Nanobody variants against human ENPP4

The surface of ENPP4 (UniProt Q9Y6X5) covered by this nanobody consisted mostly of loops and strands, with a few helical residues, and mixed charged, polar and hydrophobic side chains. Nothing here rests on measurement: every structure and every effect on binding was predicted.

Target sequence: LPPKLLLVSFDGFRADYLKNYEFPHLQNFIKEGVLVEHVKNVFITKTFPNHYSIVTGLYEESHGIVANSMYDAVTKKHFSDSNDKDPFWWNEAVPIWVTNQLQENRSSAAAMWPGTDVPIHDTISSYFMNYNSSVSFEERLNNITMWLNNSNPPVTFATLYWEEPDASGHKYGPEDKENMSRVLKKIDDLIGDLVQRLKMLGLWENLNVIITSDHGMTQCSQDRLINLDSCIDHSYYTLIDLSPVAAILPKINRTEVYNKLKNCSPHMNVYLKEDIPNRFYYQHNDRIQPIILVADEGWTIVLNESSQKLGDHGYDNSLPSMHPFLAAHGPAFHKGYKHSTINIVDIYPMMCHILGLKPHPNNGTFGHTKCLLVDQWCI

Starting nanobody: EVQLVESGGGVVQPGRSLRLSCAASGFTFSRHAMHWVRQAPGKGLEWIGSIWHDDATWYNPSLKSLVTISRDDSTNTLYLQMNSLRAEDTAIYYCAAHVWAEARTSSFQYWGKGTLVTVSS

Residues are numbered sequentially along each chain, without an antibody numbering scheme. Each design made one swap in the best design so far and was compared with it.

Our model estimated that Arg104Tyr, in CDR3, diminished binding. The swap traded a flexible, positive side chain for a neutral ring. Neither this design nor the start could be placed reliably on the target, so no contact explained the loss.

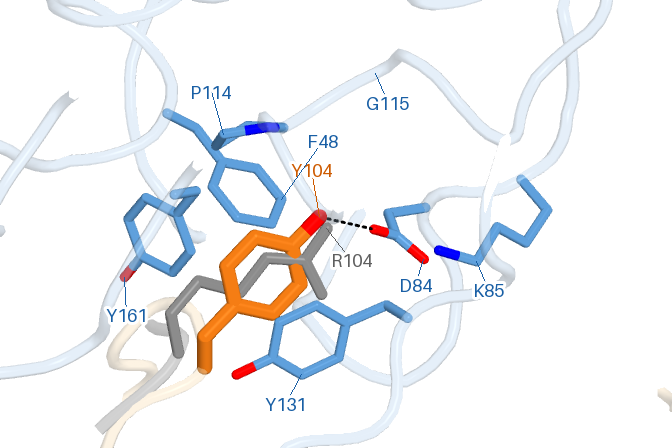
Arg104Tyr with target Phe48, Asp84, Tyr131 and Tyr161, the old side chain in gray, the new in orange and target residues in blue. These views use one predicted model apiece and draw its polar contacts as dashes; the text goes by what most predictions agree on, which may be fewer bonds.

Binding-wise, the Trp58Thr variant was predicted to be about unchanged. Replacing this bulky CDR2 ring with a small polar group left the nanobody's placement uncertain, and the start remained the best design so far.

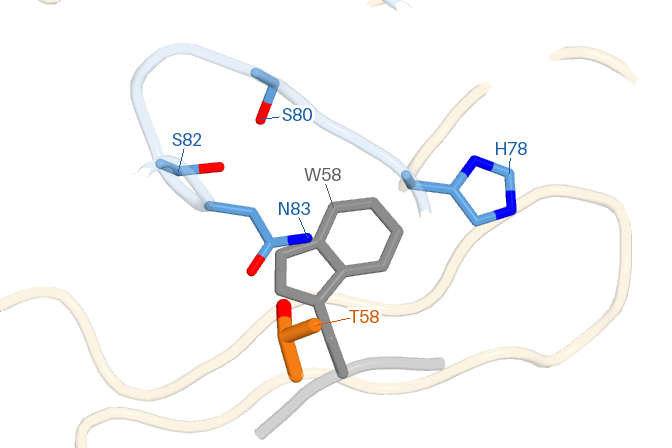
Trp58Thr with target His78, Ser80, Ser82 and Asn83.

With Trp58Tyr, the binder was expected to bind far more tightly. It now took a defined position, with Tyr58 lying against target His78 and Asn83 and hydrogen bonding to the His78 backbone. Tyrosine may have offered a reach that threonine lacked and a fit that the larger tryptophan missed. The swap was kept.

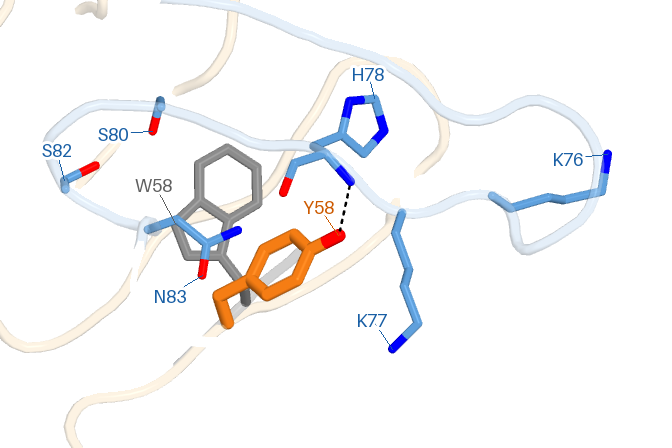
Trp58Tyr with target Lys76, Lys77, His78 and Asn83.

Our model estimated that Ala103Arg, in CDR3, weakened binding. Alanine had nestled against target Thr47, Phe48 and Asn68, whereas arginine lay against Ala167 and His170, and the binder's neighboring Arg104 lost its salt bridge to target Asp81. The long side chain probably did not fit the original spot, and alanine stayed.

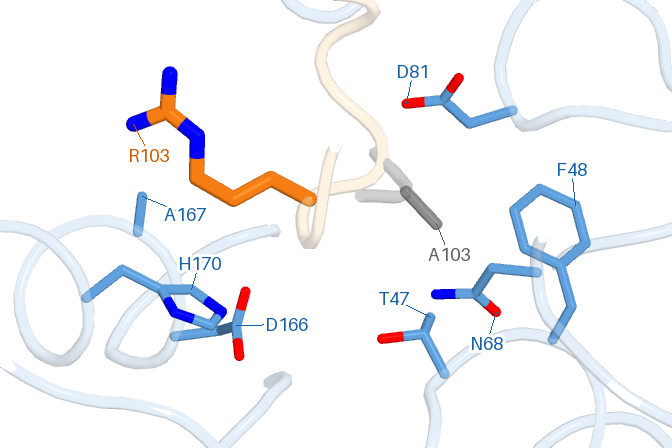
Ala103Arg with target Thr47, Phe48, Asn68, Ala167 and His170.

In predicted binding, the His32Trp variant was essentially unchanged. This CDR1 position kept its hydrogen bond to target Glu305 and added packing against it, but the binder's Phe27 and Arg31 lost their contacts with that glutamate. Gains and losses may have canceled, and the swap was set aside.

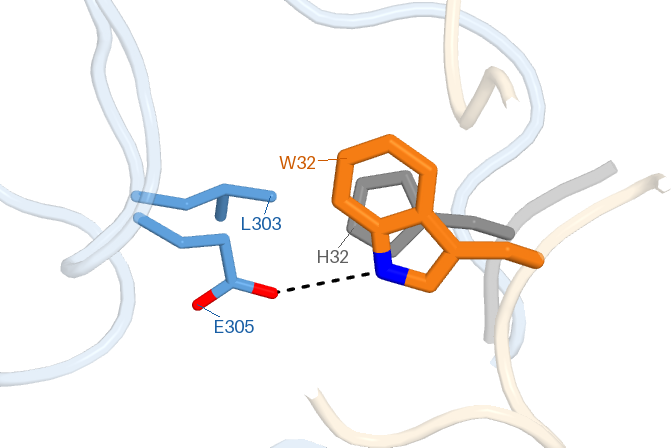
His32Trp with target Leu303 and Glu305.

With Thr28Lys, also in CDR1, the binder was expected to bind far less tightly. Threonine had rested on target His234, while lysine formed a salt bridge with Asp229. Meanwhile, binder residues Phe27, Arg31 and His32 all lost contacts with target Glu305. The new charge pair apparently came at the expense of the rest of the loop, so threonine stayed.

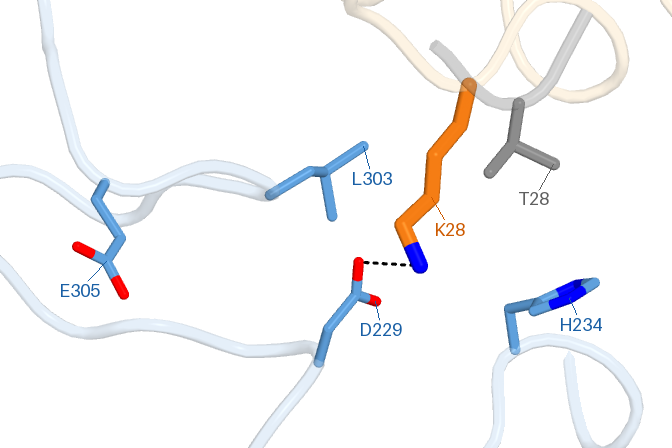
Thr28Lys with target Asp229, His234 and Glu305.

Our model estimated that His32Tyr boosted binding. Tyrosine preserved the hydrogen bond to target Glu305 and also packed against it, although binder Arg31 lost its salt bridge there. Tryptophan had done much the same, but tyrosine left binder Phe27 touching Glu305, which may account for the difference. This swap was carried forward alongside Trp58Tyr.

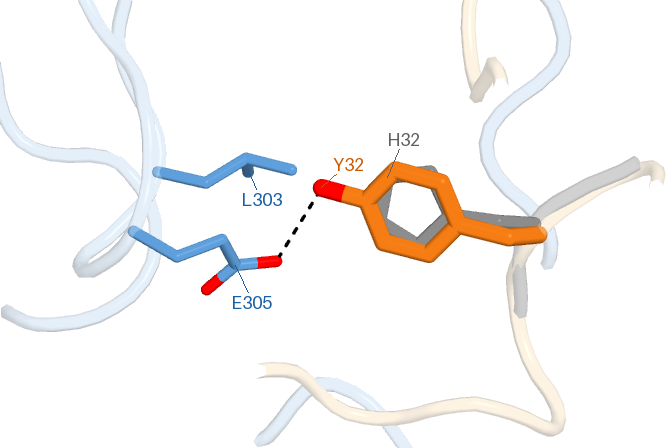
His32Tyr with target Leu303 and Glu305.

Binding-wise, the Ala103Glu variant was predicted to be impaired. Glutamate gave up alanine's packing and hydrogen bonded to target His170 and His313, but sat close to the like charges of Asp166 and Asp312. Binder Arg104 also lost its salt bridges to target Asp81 and Asp84. Since long side chains of either charge fared worse here, size was a plausible common cause.

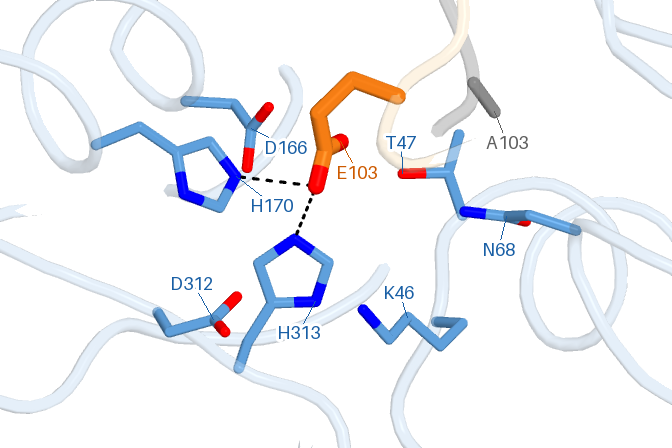
Ala103Glu with target Asp166, His170, Asp312 and His313.

With Ala101Ser, in CDR3, the binder was expected to bind about as tightly as before. Alanine had touched target Asn68 and Ser69; serine touched Ser69 and Ser80 and made hydrogen bonds to Ser69 and the Asp81 backbone. Binder residues 103 to 105 each lost a contact, perhaps offsetting those bonds, and the swap was not kept.

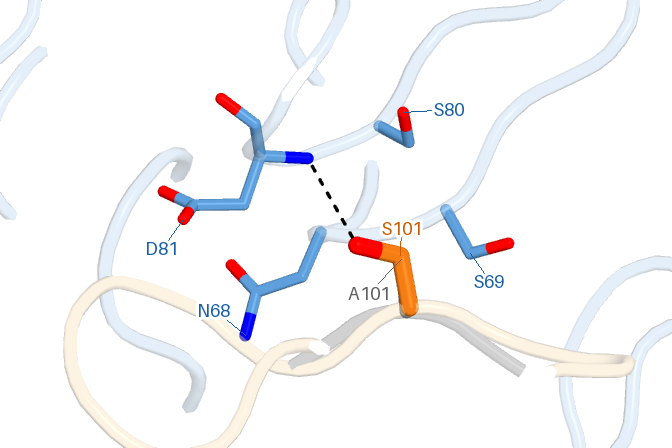
Ala101Ser with target Asn68, Ser69, Ser80 and Asp81.

Our model estimated that Thr105Tyr, further along CDR3, reduced binding. Threonine had sat against target Glu163, Asp166 and Ala167, with a hydrogen bond to Asp166. Tyrosine lay instead on Tyr131 and Ser133. Its bulk seemed to rearrange the loop, since binder Ala103 lost much of its packing and Arg104 its salt bridge to target Asp81. Threonine was retained.

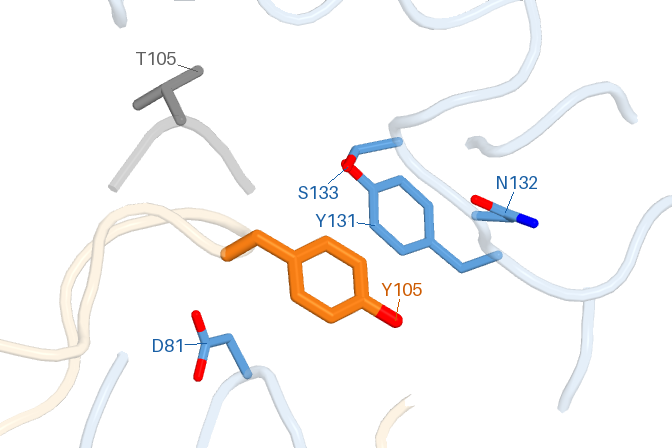
Thr105Tyr with target Asp81, Tyr131 and Ser133, the old binder overlaid on the new pose.

In terms of computed binding, the Ala101Gly variant was improved. In place of alanine's packing on target Asn68 and Ser69, glycine used its backbone to hydrogen bond with Asn68 and Asp241. Binder Trp100 gained packing and a hydrogen bond at target Leu239, and binder Arg31 regained its salt bridge to target Glu305, though a few other contacts went. Glycine allows backbone shapes that are strained for alanine and serine, which may have let the loop settle closer. The swap was kept.

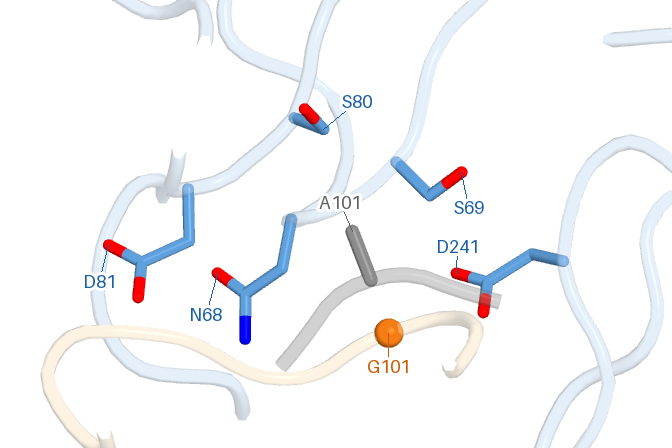
Ala101Gly with target Asn68, Ser69 and Asp241.

With Tyr32Thr, the binder was expected to bind much less tightly. Tyrosine had held target Glu305 through both packing and a hydrogen bond, but threonine made no lasting contact with the target. The binder's Phe27, Thr28 and Arg31 lost contacts too. A hydroxyl on so short a side chain probably could not reach the glutamate.

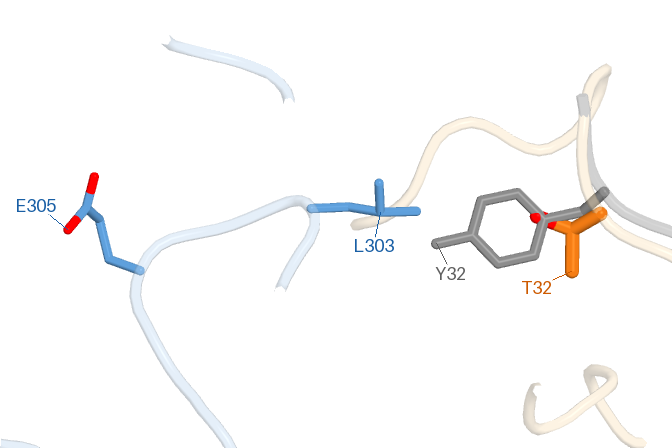
Tyr32Thr with target Leu303 and Glu305.

Our model estimated that Tyr32Ala sharply diminished binding. Alanine likewise lost touch with target Glu305, and the losses extended to CDR3, where Glu102 gave up its salt bridge to target Lys309. Together, the two small replacements suggested that this position needed the reach of a ring, and tyrosine stayed.

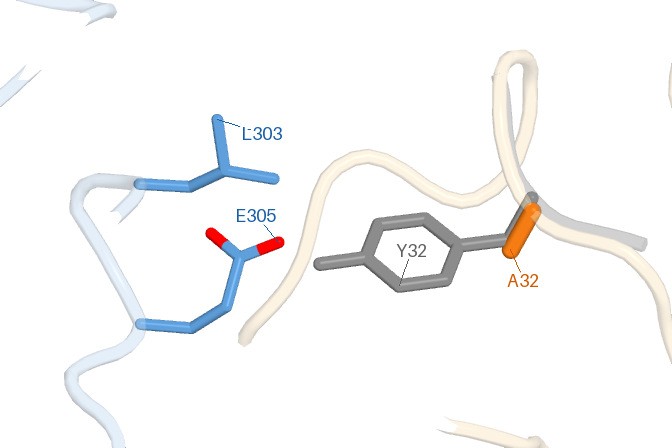
Tyr32Ala with target Leu303 and Glu305.

Binding-wise, the Glu102Lys variant was predicted to be slightly impaired. Reversing this CDR3 charge replaced the salt bridge to target Lys309 with two positive groups close together, and binder Arg104 lost its salt bridge to target Asp81. The flexibility of both lysines may have softened the penalty. Glutamate was retained.

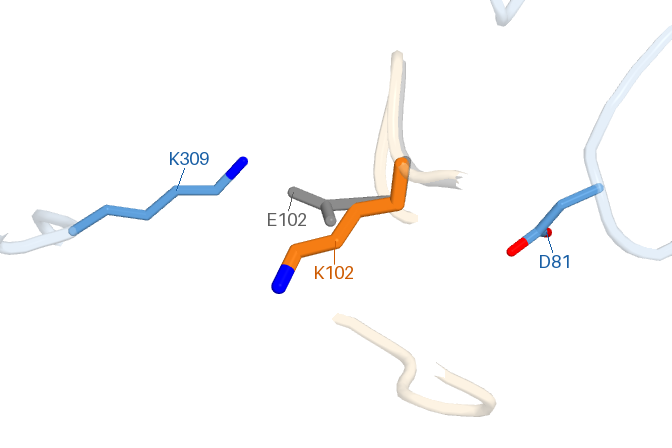
Glu102Lys with target Asp81 and Lys309.

The best design overall combined Trp58Tyr, His32Tyr and Ala101Gly. It had a confidently modelled interface and was predicted to bind far better than the start.

Final nanobody: EVQLVESGGGVVQPGRSLRLSCAASGFTFSRYAMHWVRQAPGKGLEWIGSIWHDDATYYNPSLKSLVTISRDDSTNTLYLQMNSLRAEDTAIYYCAAHVWGEARTSSFQYWGKGTLVTVSS

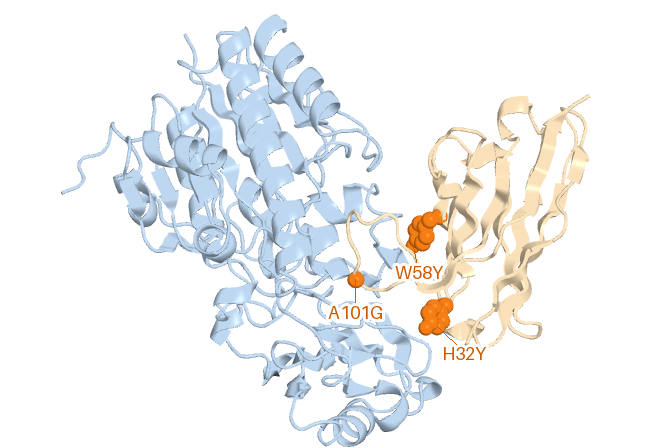
The whole final complex, with the target in pale blue, the binder in pale orange and side chains that differ from the start as orange spheres.

Against this surface, the predictions favored tyrosine at binder position 58, facing target His78 and Asn83, and a hydrogen-bonding ring, preferably tyrosine, at 32, facing target Glu305. In CDR3 they favored glycine at 101, alanine at 103 against target Thr47, Phe48 and Asn68, and, mildly, an acid at 102 opposite target Lys309. Binder Arg104 paired with target Asp81 and Asp84 while lying among aromatic rings. Binder Trp100 covered the target stretch from Leu239 to Leu242, and binder Arg31 bridged target Asp229 and Glu305, though neither position was varied. The predictions argued most strongly against small residues at 32 and lysine at 28, and also against long charged residues at 103 and tyrosine at 104 or 105.